Engineer: The target is limonene-1,2-epoxide hydrolase from Nocardia seriolae. Its sequence is: MSTTPETRTVIENYIRAMLARFDTTAPITQEVHGVLADGDRAVAEWTTRATTAAGEEYVNDVVITFRVTGGRIAEAREHFDTAYAARLLFNAG

The starting binder is a nanobody: DVQLQESGGGLVQAGGSLRLSCAASGSEDFFFYMGWWRQAPGKEREFVARIFIGGFPHLADSVKGRFTISIDSAENTLALQMNRLKPEDTAVYYCFAEAGRNYWGQGTQVTVSS

Backbone model:
Amino acid sequence: MSTTPETRTVIENYIRAMLARFDTTAPITQEVHGVLADGDRAVAEWTTRATTAAGEEYVNDVVITFRVTGGRIAEAREHFDTAYAARLLFNAG
Amino acid sequence: DVQLQESGGGLVQAGGSLRLSCAASGSEDFFFYMGWWRQAPGKEREFVARIFIGGFPHLADSVKGRFTISIDSAENTLALQMNRLKPEDTAVYYCFAEAGRNYWGQGTQVTVSS
């Protein structure tokens, strides 16, 4: 079972890697609010901000829960407002 | 280890529509993004669309306005809705996922007849 410091380190490294994947020419930002870790479990929270092709502001809060085993993310579950995302990103004309 | 399985390809007339799906199975990896690439005969594989964590999509210019990418987080399935298909959309379409390493599906053939 991973310790709290080990779990935090794994998740912080994941977040750093995730942030490095964004296309620097796209107006997308991820504002990370923090990581909570307890034993082999962790929660990360951030806000995704972008401008749609129609010029609208997209702002969505994201929470991911994790379980860390053997220095690796063994489970993760992403939560955000999917109805909002669908209305703004896929139904906008 | 993760396996990606595409479905929904086929033969369609120009102007028609198809919906591709991609299901992920296997060990629990958390993806930075998932997406679609395609490869026409004799050409290099080219980017079509991807969706980042947080739900924001990025589409290639050649498909903007015709294709829509979405994810069903409850089913862990990725979808590509392809409308107003053209013969130049004919290709093998590959599901792709990235999470520290790259995962590719086996591909599904889309053929658009004139």

What is the site like?

Analyst: It spans helices and strands. Target Tyr14, Met18, Phe22, Trp46, Tyr58 and Ile64 offer hydrophobic surface, with charged Arg21 and Glu78 alongside. Numbering is sequential along each chain, with no antibody scheme. Every structure and binding outcome here comes from computation rather than experiment.

Engineer: Binder Phe30, in CDR1, rests against target Tyr14, Ile64 and Ala76. What does F30E do?

Analyst: Predicted affinity is far lower, and the mutant has no reliable placement on the target. Burying a carboxylate in this hydrophobic patch is probably costly.

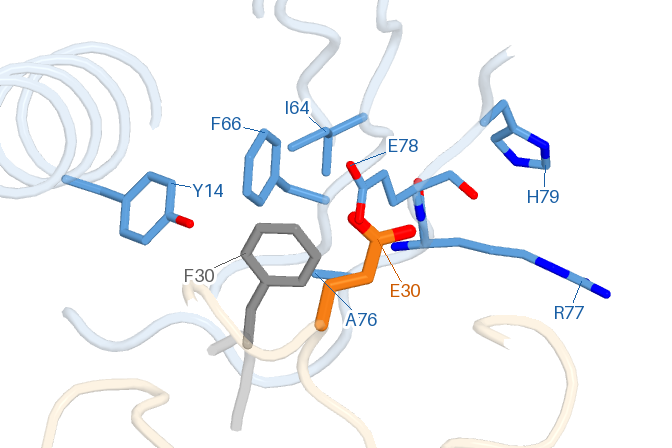
F30E laid onto the earlier pose, with the old side chain gray, the new one orange and target residues, including Tyr14, Ile64 and Ala76, blue. Each close-up shows one of several predicted models, with close polar atoms joined by dashes; some don't hold up in repeat predictions, and the text doesn't count them.

Engineer: What about F30V+Y33E? It replaces that same phenylalanine and binder Tyr33, which has no lasting target contact.

Analyst: Predicted binding is improved, making this the current lead. Val30 meets target Tyr14, Phe66, Ile73 and Ala76, and Glu33 forms a salt bridge with target Arg21, while binder Ile53 loses contact with target Glu78. Keeping hydrophobic packing while adding a charge pair plausibly helps, but neither change can be credited alone.

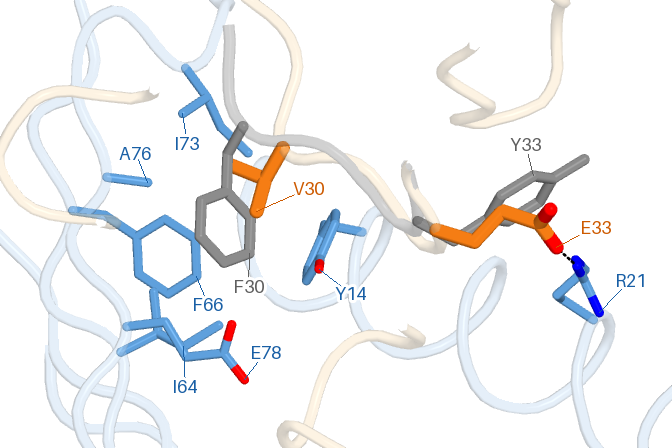
F30V+Y33E with target Tyr14, Arg21, Phe66 and Ile73.

Engineer: In CDR2, Ile53 touches target Met18, Phe22, Trp46 and Ile64, and its backbone hydrogen-bonds to Gln30. Binder Gly54 makes backbone hydrogen bonds to target Tyr58 and Glu78. How does I53P+G54A fare?

Analyst: It scores far below the current lead, with no dependable binding geometry. Proline removes a backbone NH and alanine restricts the turns open to glycine, so together they may distort the loop.

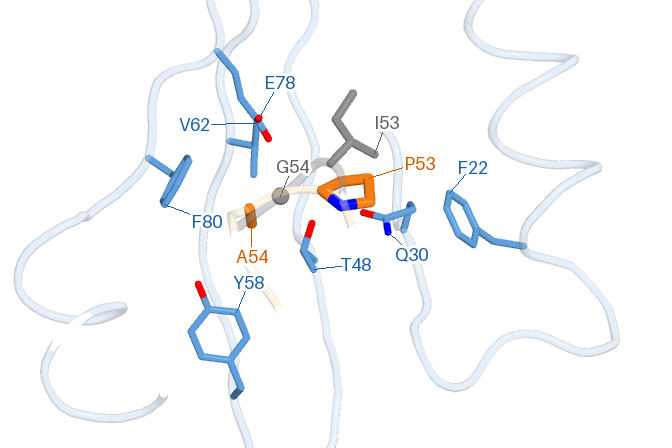
I53P+G54A with target Gln30, Tyr58 and Glu78.

Engineer: Binder Phe52 lies against target Phe22 and Ile28, and binder Phe56 against target Ile28, Ala50, Thr51, Thr52, Tyr58 and Leu89. What happens with F52Y+F56S?

Analyst: The modelled interaction gets much weaker, and no clear arrangement emerges. Serine gives up a broad nonpolar surface and tyrosine adds a hydroxyl to accommodate. Either could be responsible.

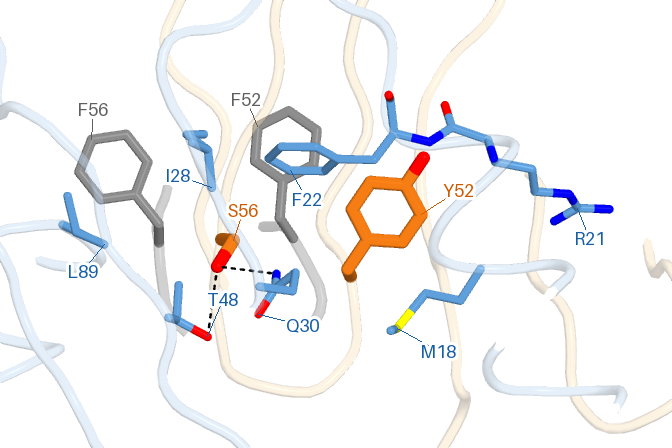
F52Y+F56S with target Phe22, Ile28 and Leu89.

Engineer: And G54D alone, at the glycine bonded to target Tyr58 and Glu78?

Analyst: Predicted binding is sharply reduced, leaving the pose uncertain. Aspartate probably crowds the turn and brings a negative charge close to Glu78.

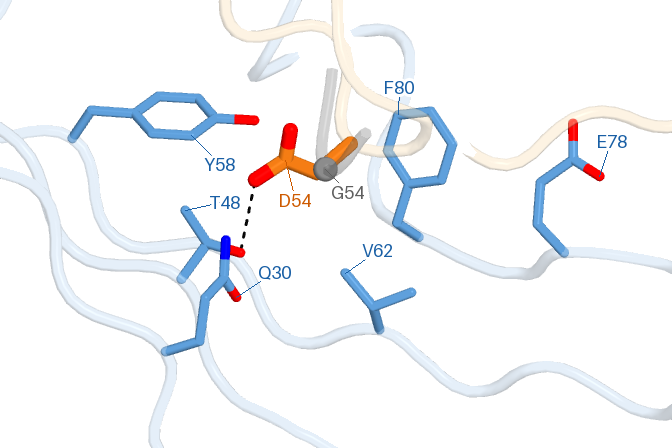
G54D with target Tyr58, Glu78 and Phe80.

Engineer: Binder Asp29 only grazes target Ile73, whereas binder Phe32 covers target Tyr14, Ala17, Met18, Arg21 and Phe22. What does D29S+F32V give?

Analyst: Predicted affinity is lower. Ser29 has no persistent contact, and Val32 retains Met18, Arg21 and Phe22 but loses Tyr14 and Ala17. Valine's shorter reach is a likely cause, though the serine may contribute.

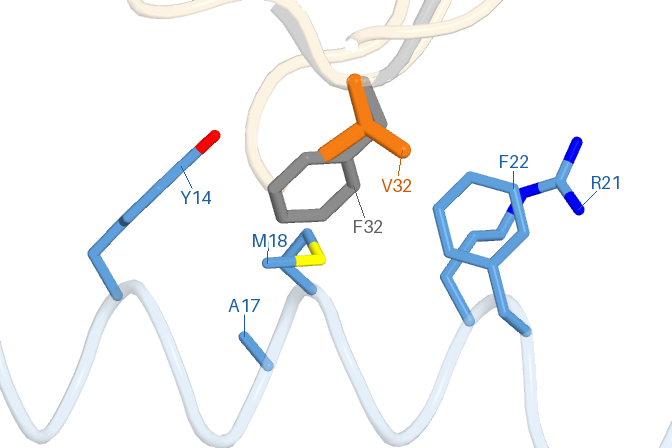
F32V with target Tyr14, Ala17, Met18, Arg21 and Phe22.

Engineer: Binder Glu28 leans on target Arg72 and forms a salt bridge with it. What about E28D?

Analyst: Predicted binding is essentially unchanged, and the current lead keeps Glu28. Asp28 preserves the salt bridge without the packing, suggesting that the extra methylene adds little.

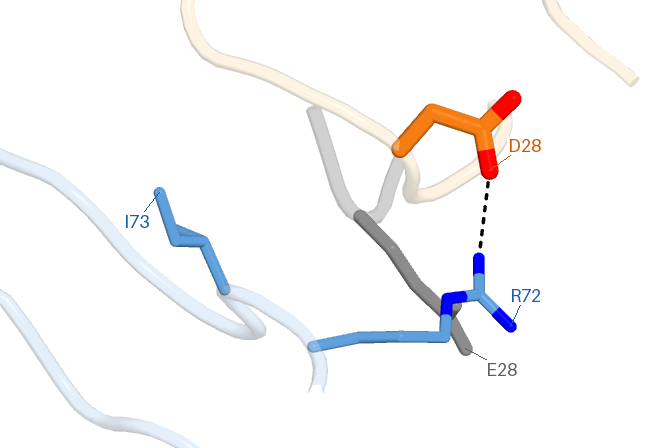
E28D with target Arg72 and Ile73.

Engineer: F32D+E33R replaces both the ring lying on the target helix and the glutamate paired with target Arg21. How does it compare?

Analyst: This mutant is predicted to bind far more weakly and cannot be placed with confidence. The likely costs are lost hydrophobic cover and a positive charge facing Arg21, in unknown proportions.

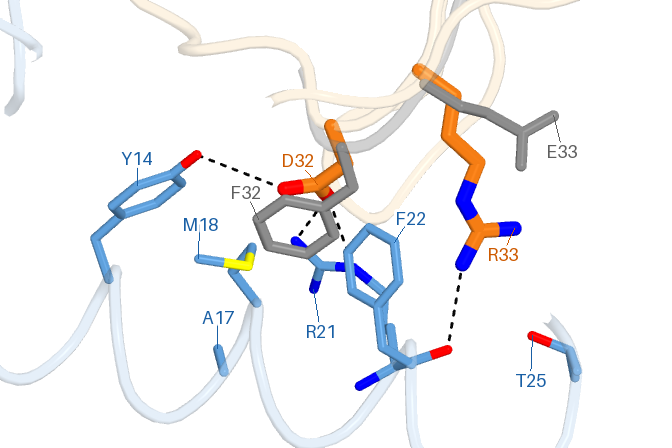
F32D+E33R with target Tyr14, Met18, Arg21 and Thr25.

Engineer: What if only that ring beside target Met18 and Arg21 changes, with F32R?

Analyst: It scores far below the current lead, with no trustworthy pose. Arginine is long, but it would presumably put a charge on nonpolar surface, next to the like charge of Arg21.

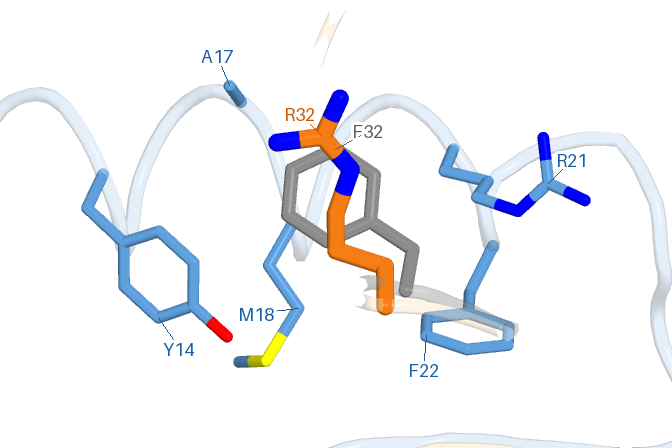
F32R with target Met18, Arg21 and Phe22.

Engineer: And F32L, at the same contact with target Tyr14, Met18 and their neighbours?

Analyst: Predicted affinity is much lower, and there are no reliable contacts to inspect. Hydrophobicity alone seems insufficient here, and the flat shape of phenylalanine may matter.

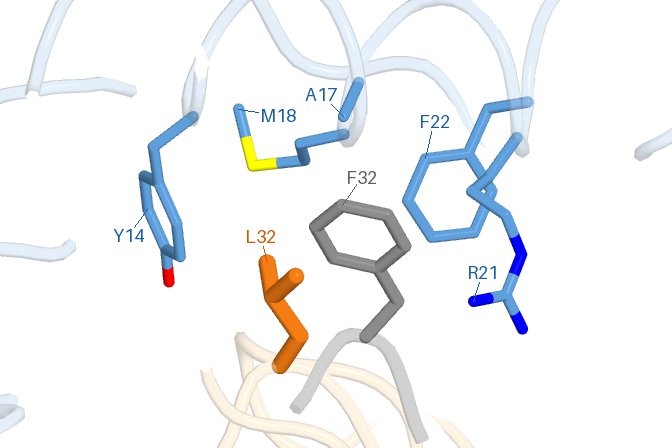
F32L with target Tyr14, Ala17 and Met18.

Engineer: F32M+I53L changes that ring along with the isoleucine touching target Trp46 and Ile64. What is the result?

Analyst: The modelled interaction gets weaker. Met32 keeps the ring's partners except target Phe22, while Leu53 keeps the isoleucine's contacts and adds target Glu78. Such similar contacts explain little, though either side chain may fit less snugly.

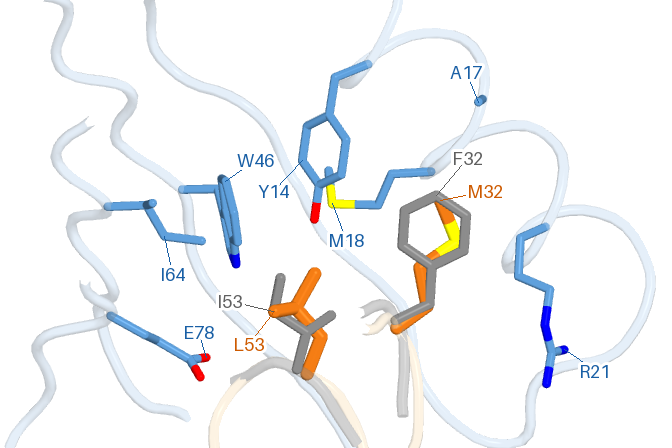
F32M+I53L with target Tyr14, Met18, Trp46 and Ile64.

Engineer: Binder Gly55 lightly brushes target Tyr58, Glu78, Phe80 and Leu89. What does G55D do?

Analyst: Predicted binding is greatly reduced, and the binder finds no convincing position. There may be no room for a side chain, or the loop may need glycine's backbone freedom. Repulsion from Glu78 could add to that.

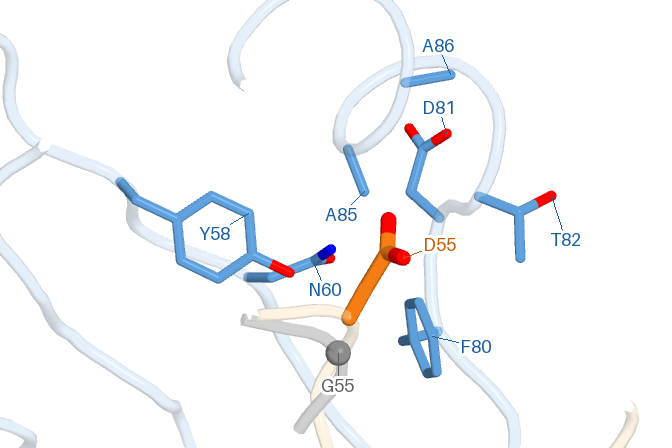
G55D laid onto the earlier pose, with target Tyr58, Asn60 and Phe80.

Engineer: How about F56I, at the ring reaching target Ile28, Ala50, Thr51, Thr52, Tyr58 and Leu89?

Analyst: The mutant is predicted to bind more weakly. Ile56 gains target Thr48 but loses Thr51 and Thr52, and the backbone bond from binder Ile53 to target Gln30 disappears. The larger ring probably both fills this patch and helps seat the loop.

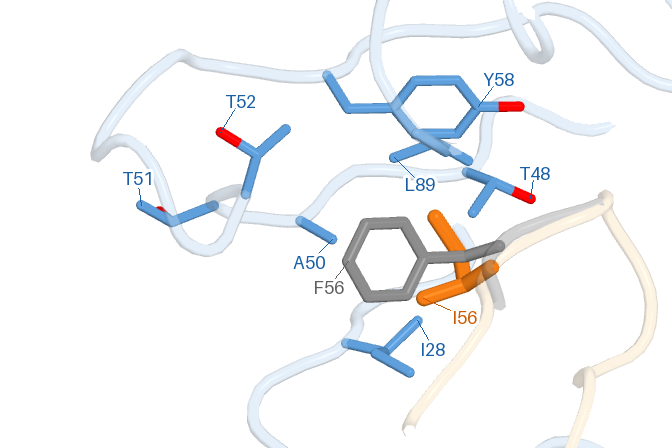
F56I with target Ile28, Thr48, Thr51, Thr52 and Tyr58.

Engineer: And G55I, at the glycine skimming target Tyr58 and Phe80?

Analyst: It scores far below the current lead, without a well-defined pose. Since charged and hydrophobic replacements both suffer, space or backbone shape is a likelier constraint than charge.

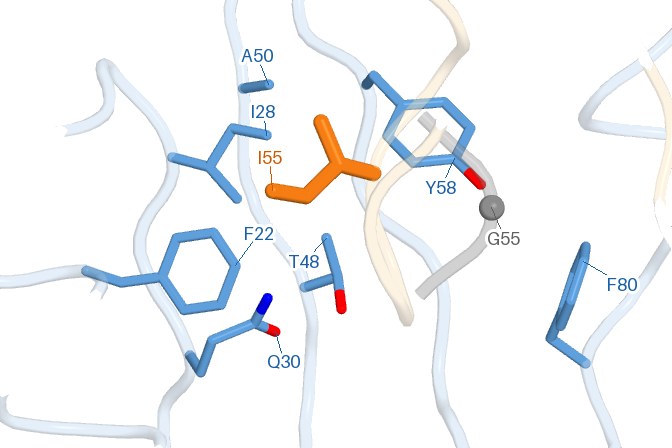
G55I laid onto the earlier pose, with target Thr48, Tyr58 and Phe80.

Engineer: F32D+E98W changes the ring on the target helix and CDR3's Glu98, which forms a salt bridge with target Arg21. What follows?

Analyst: Predicted affinity is lower, and the binder sits differently. Asp32 touches target Arg21 and Phe22, with a salt bridge to Arg21 and a hydrogen bond to Thr25. Trp98 lies on target Ala26, Pro27 and Ile28. The new arrangement apparently accommodates aspartate without fully replacing what is lost.

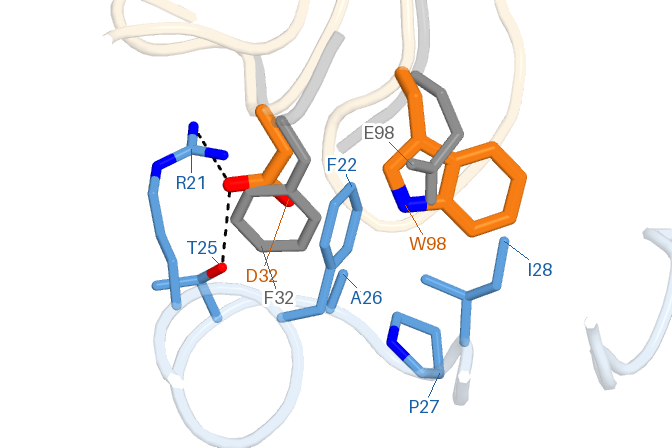
F32D+E98W, with the old binder laid onto the new pose, near target Arg21, Thr25 and Pro27.

Engineer: Binder His58, in CDR2, has no consistent contact with the target. What does H58Q do?

Analyst: The modelled interaction gets stronger, and this becomes the current lead. Gln58 makes no stable contact either. Elsewhere, binder Pro57 gains target Leu88 and framework Thr68 gains target Leu89, while binder Ile53 loses target Met18. The effect seems indirect, perhaps through how the loop settles.

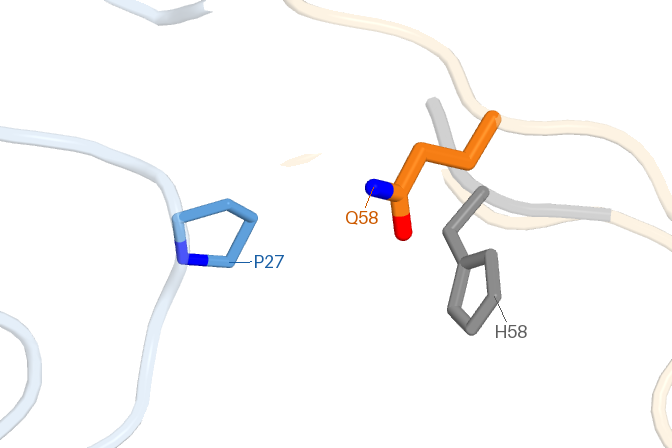
H58Q with target Pro27.

Engineer: Binder Ile53 now touches target Phe22, Trp46 and Ile64 and bonds to Gln30, while binder Gly54 still bonds to target Tyr58 and Glu78. What does I53P+G54A do in this background?

Analyst: Predicted binding is strongly reduced. Pro53 touches target Phe22 and Ile28, giving up Trp46, Ile64 and the Gln30 bond. Ala54 keeps the backbone bonds and adds target Thr48. Binder Val30 gains target Ala76, and binder Phe56 trades target Leu88 for Leu89, but binder Pro57 and Leu59 lose target Leu88 and Leu89, respectively. The pair probably seats CDR2 less deeply.

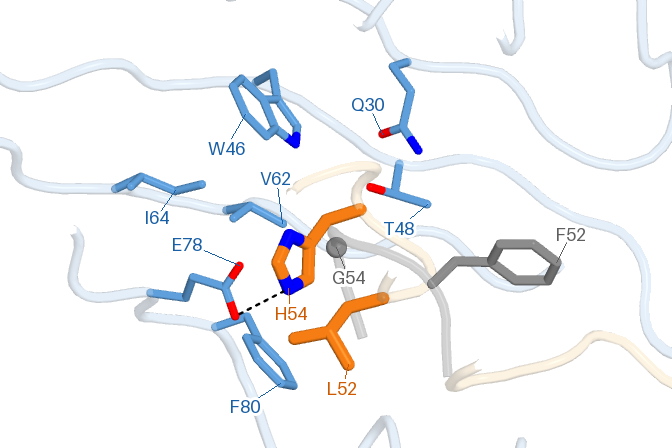
F52L+G54H with target Trp46, Thr48 and Glu78.

Engineer: How does that compare with F52L+G54H, which precedes it on the same current lead? Binder Phe52 touches target Phe22 and Ile28, and Gly54 is that same hydrogen-bonded glycine.

Analyst: That mutant is predicted to bind far more weakly, with no credible pose. Histidine may overfill the turn and leucine may cover less surface, but their effects are not separated. Neither this pair nor I53P+G54A is carried forward.

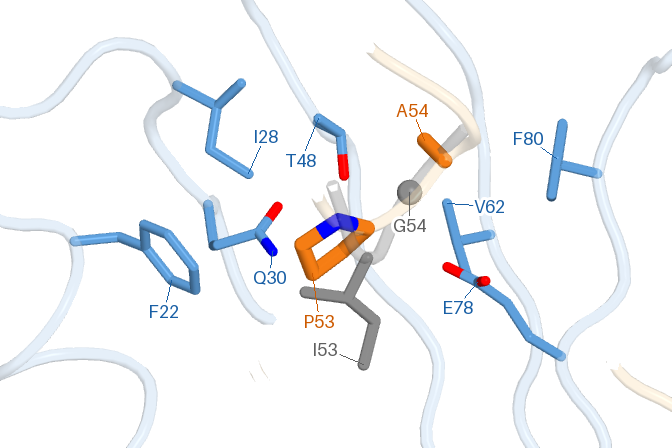
I53P+G54A with target Phe22, Ile28, Gln30 and Thr48.

Engineer: Which design is best overall?

Analyst: F30V+Y33E+H58Q scores far above the start, with moderate confidence in its predicted interface. Its sequence is: DVQLQESGGGLVQAGGSLRLSCAASGSEDVFFEMGWWRQAPGKEREFVARIFIGGFPQLADSVKGRFTISIDSAENTLALQMNRLKPEDTAVYYCFAEAGRNYWGQGTQVTVSS

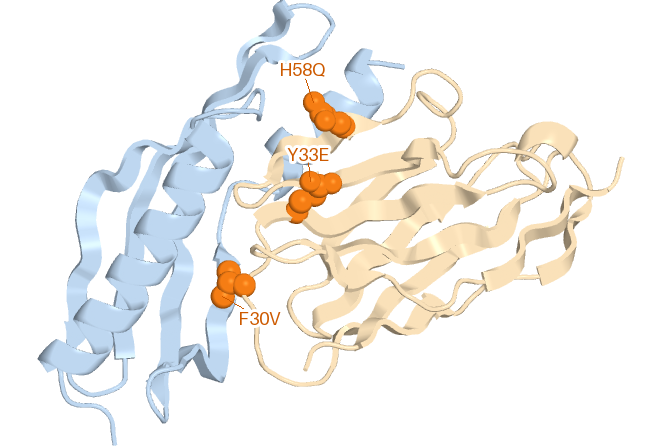
The final complex, with the target pale blue, the binder pale orange and the side chains changed by F30V+Y33E+H58Q as orange spheres.

Engineer: What does this target want from a binder?

Analyst: The predictions favor closely fitted hydrophobic side chains on CDR1 and CDR2. Binder Phe32 covers the target helix from Tyr14 to Phe22, Ile53 reaches target Trp46 and Ile64, and Phe52 and Phe56 share target Ile28. They also favor a nonpolar residue such as valine at binder position 30, glutamates at 33 and 98 facing target Arg21, and glutamine over histidine at 58, while position 28 accepts either acid. They disfavor a buried charge at 30, nonaromatic replacements at 32 or 56, and added side chains at Gly54 or Gly55.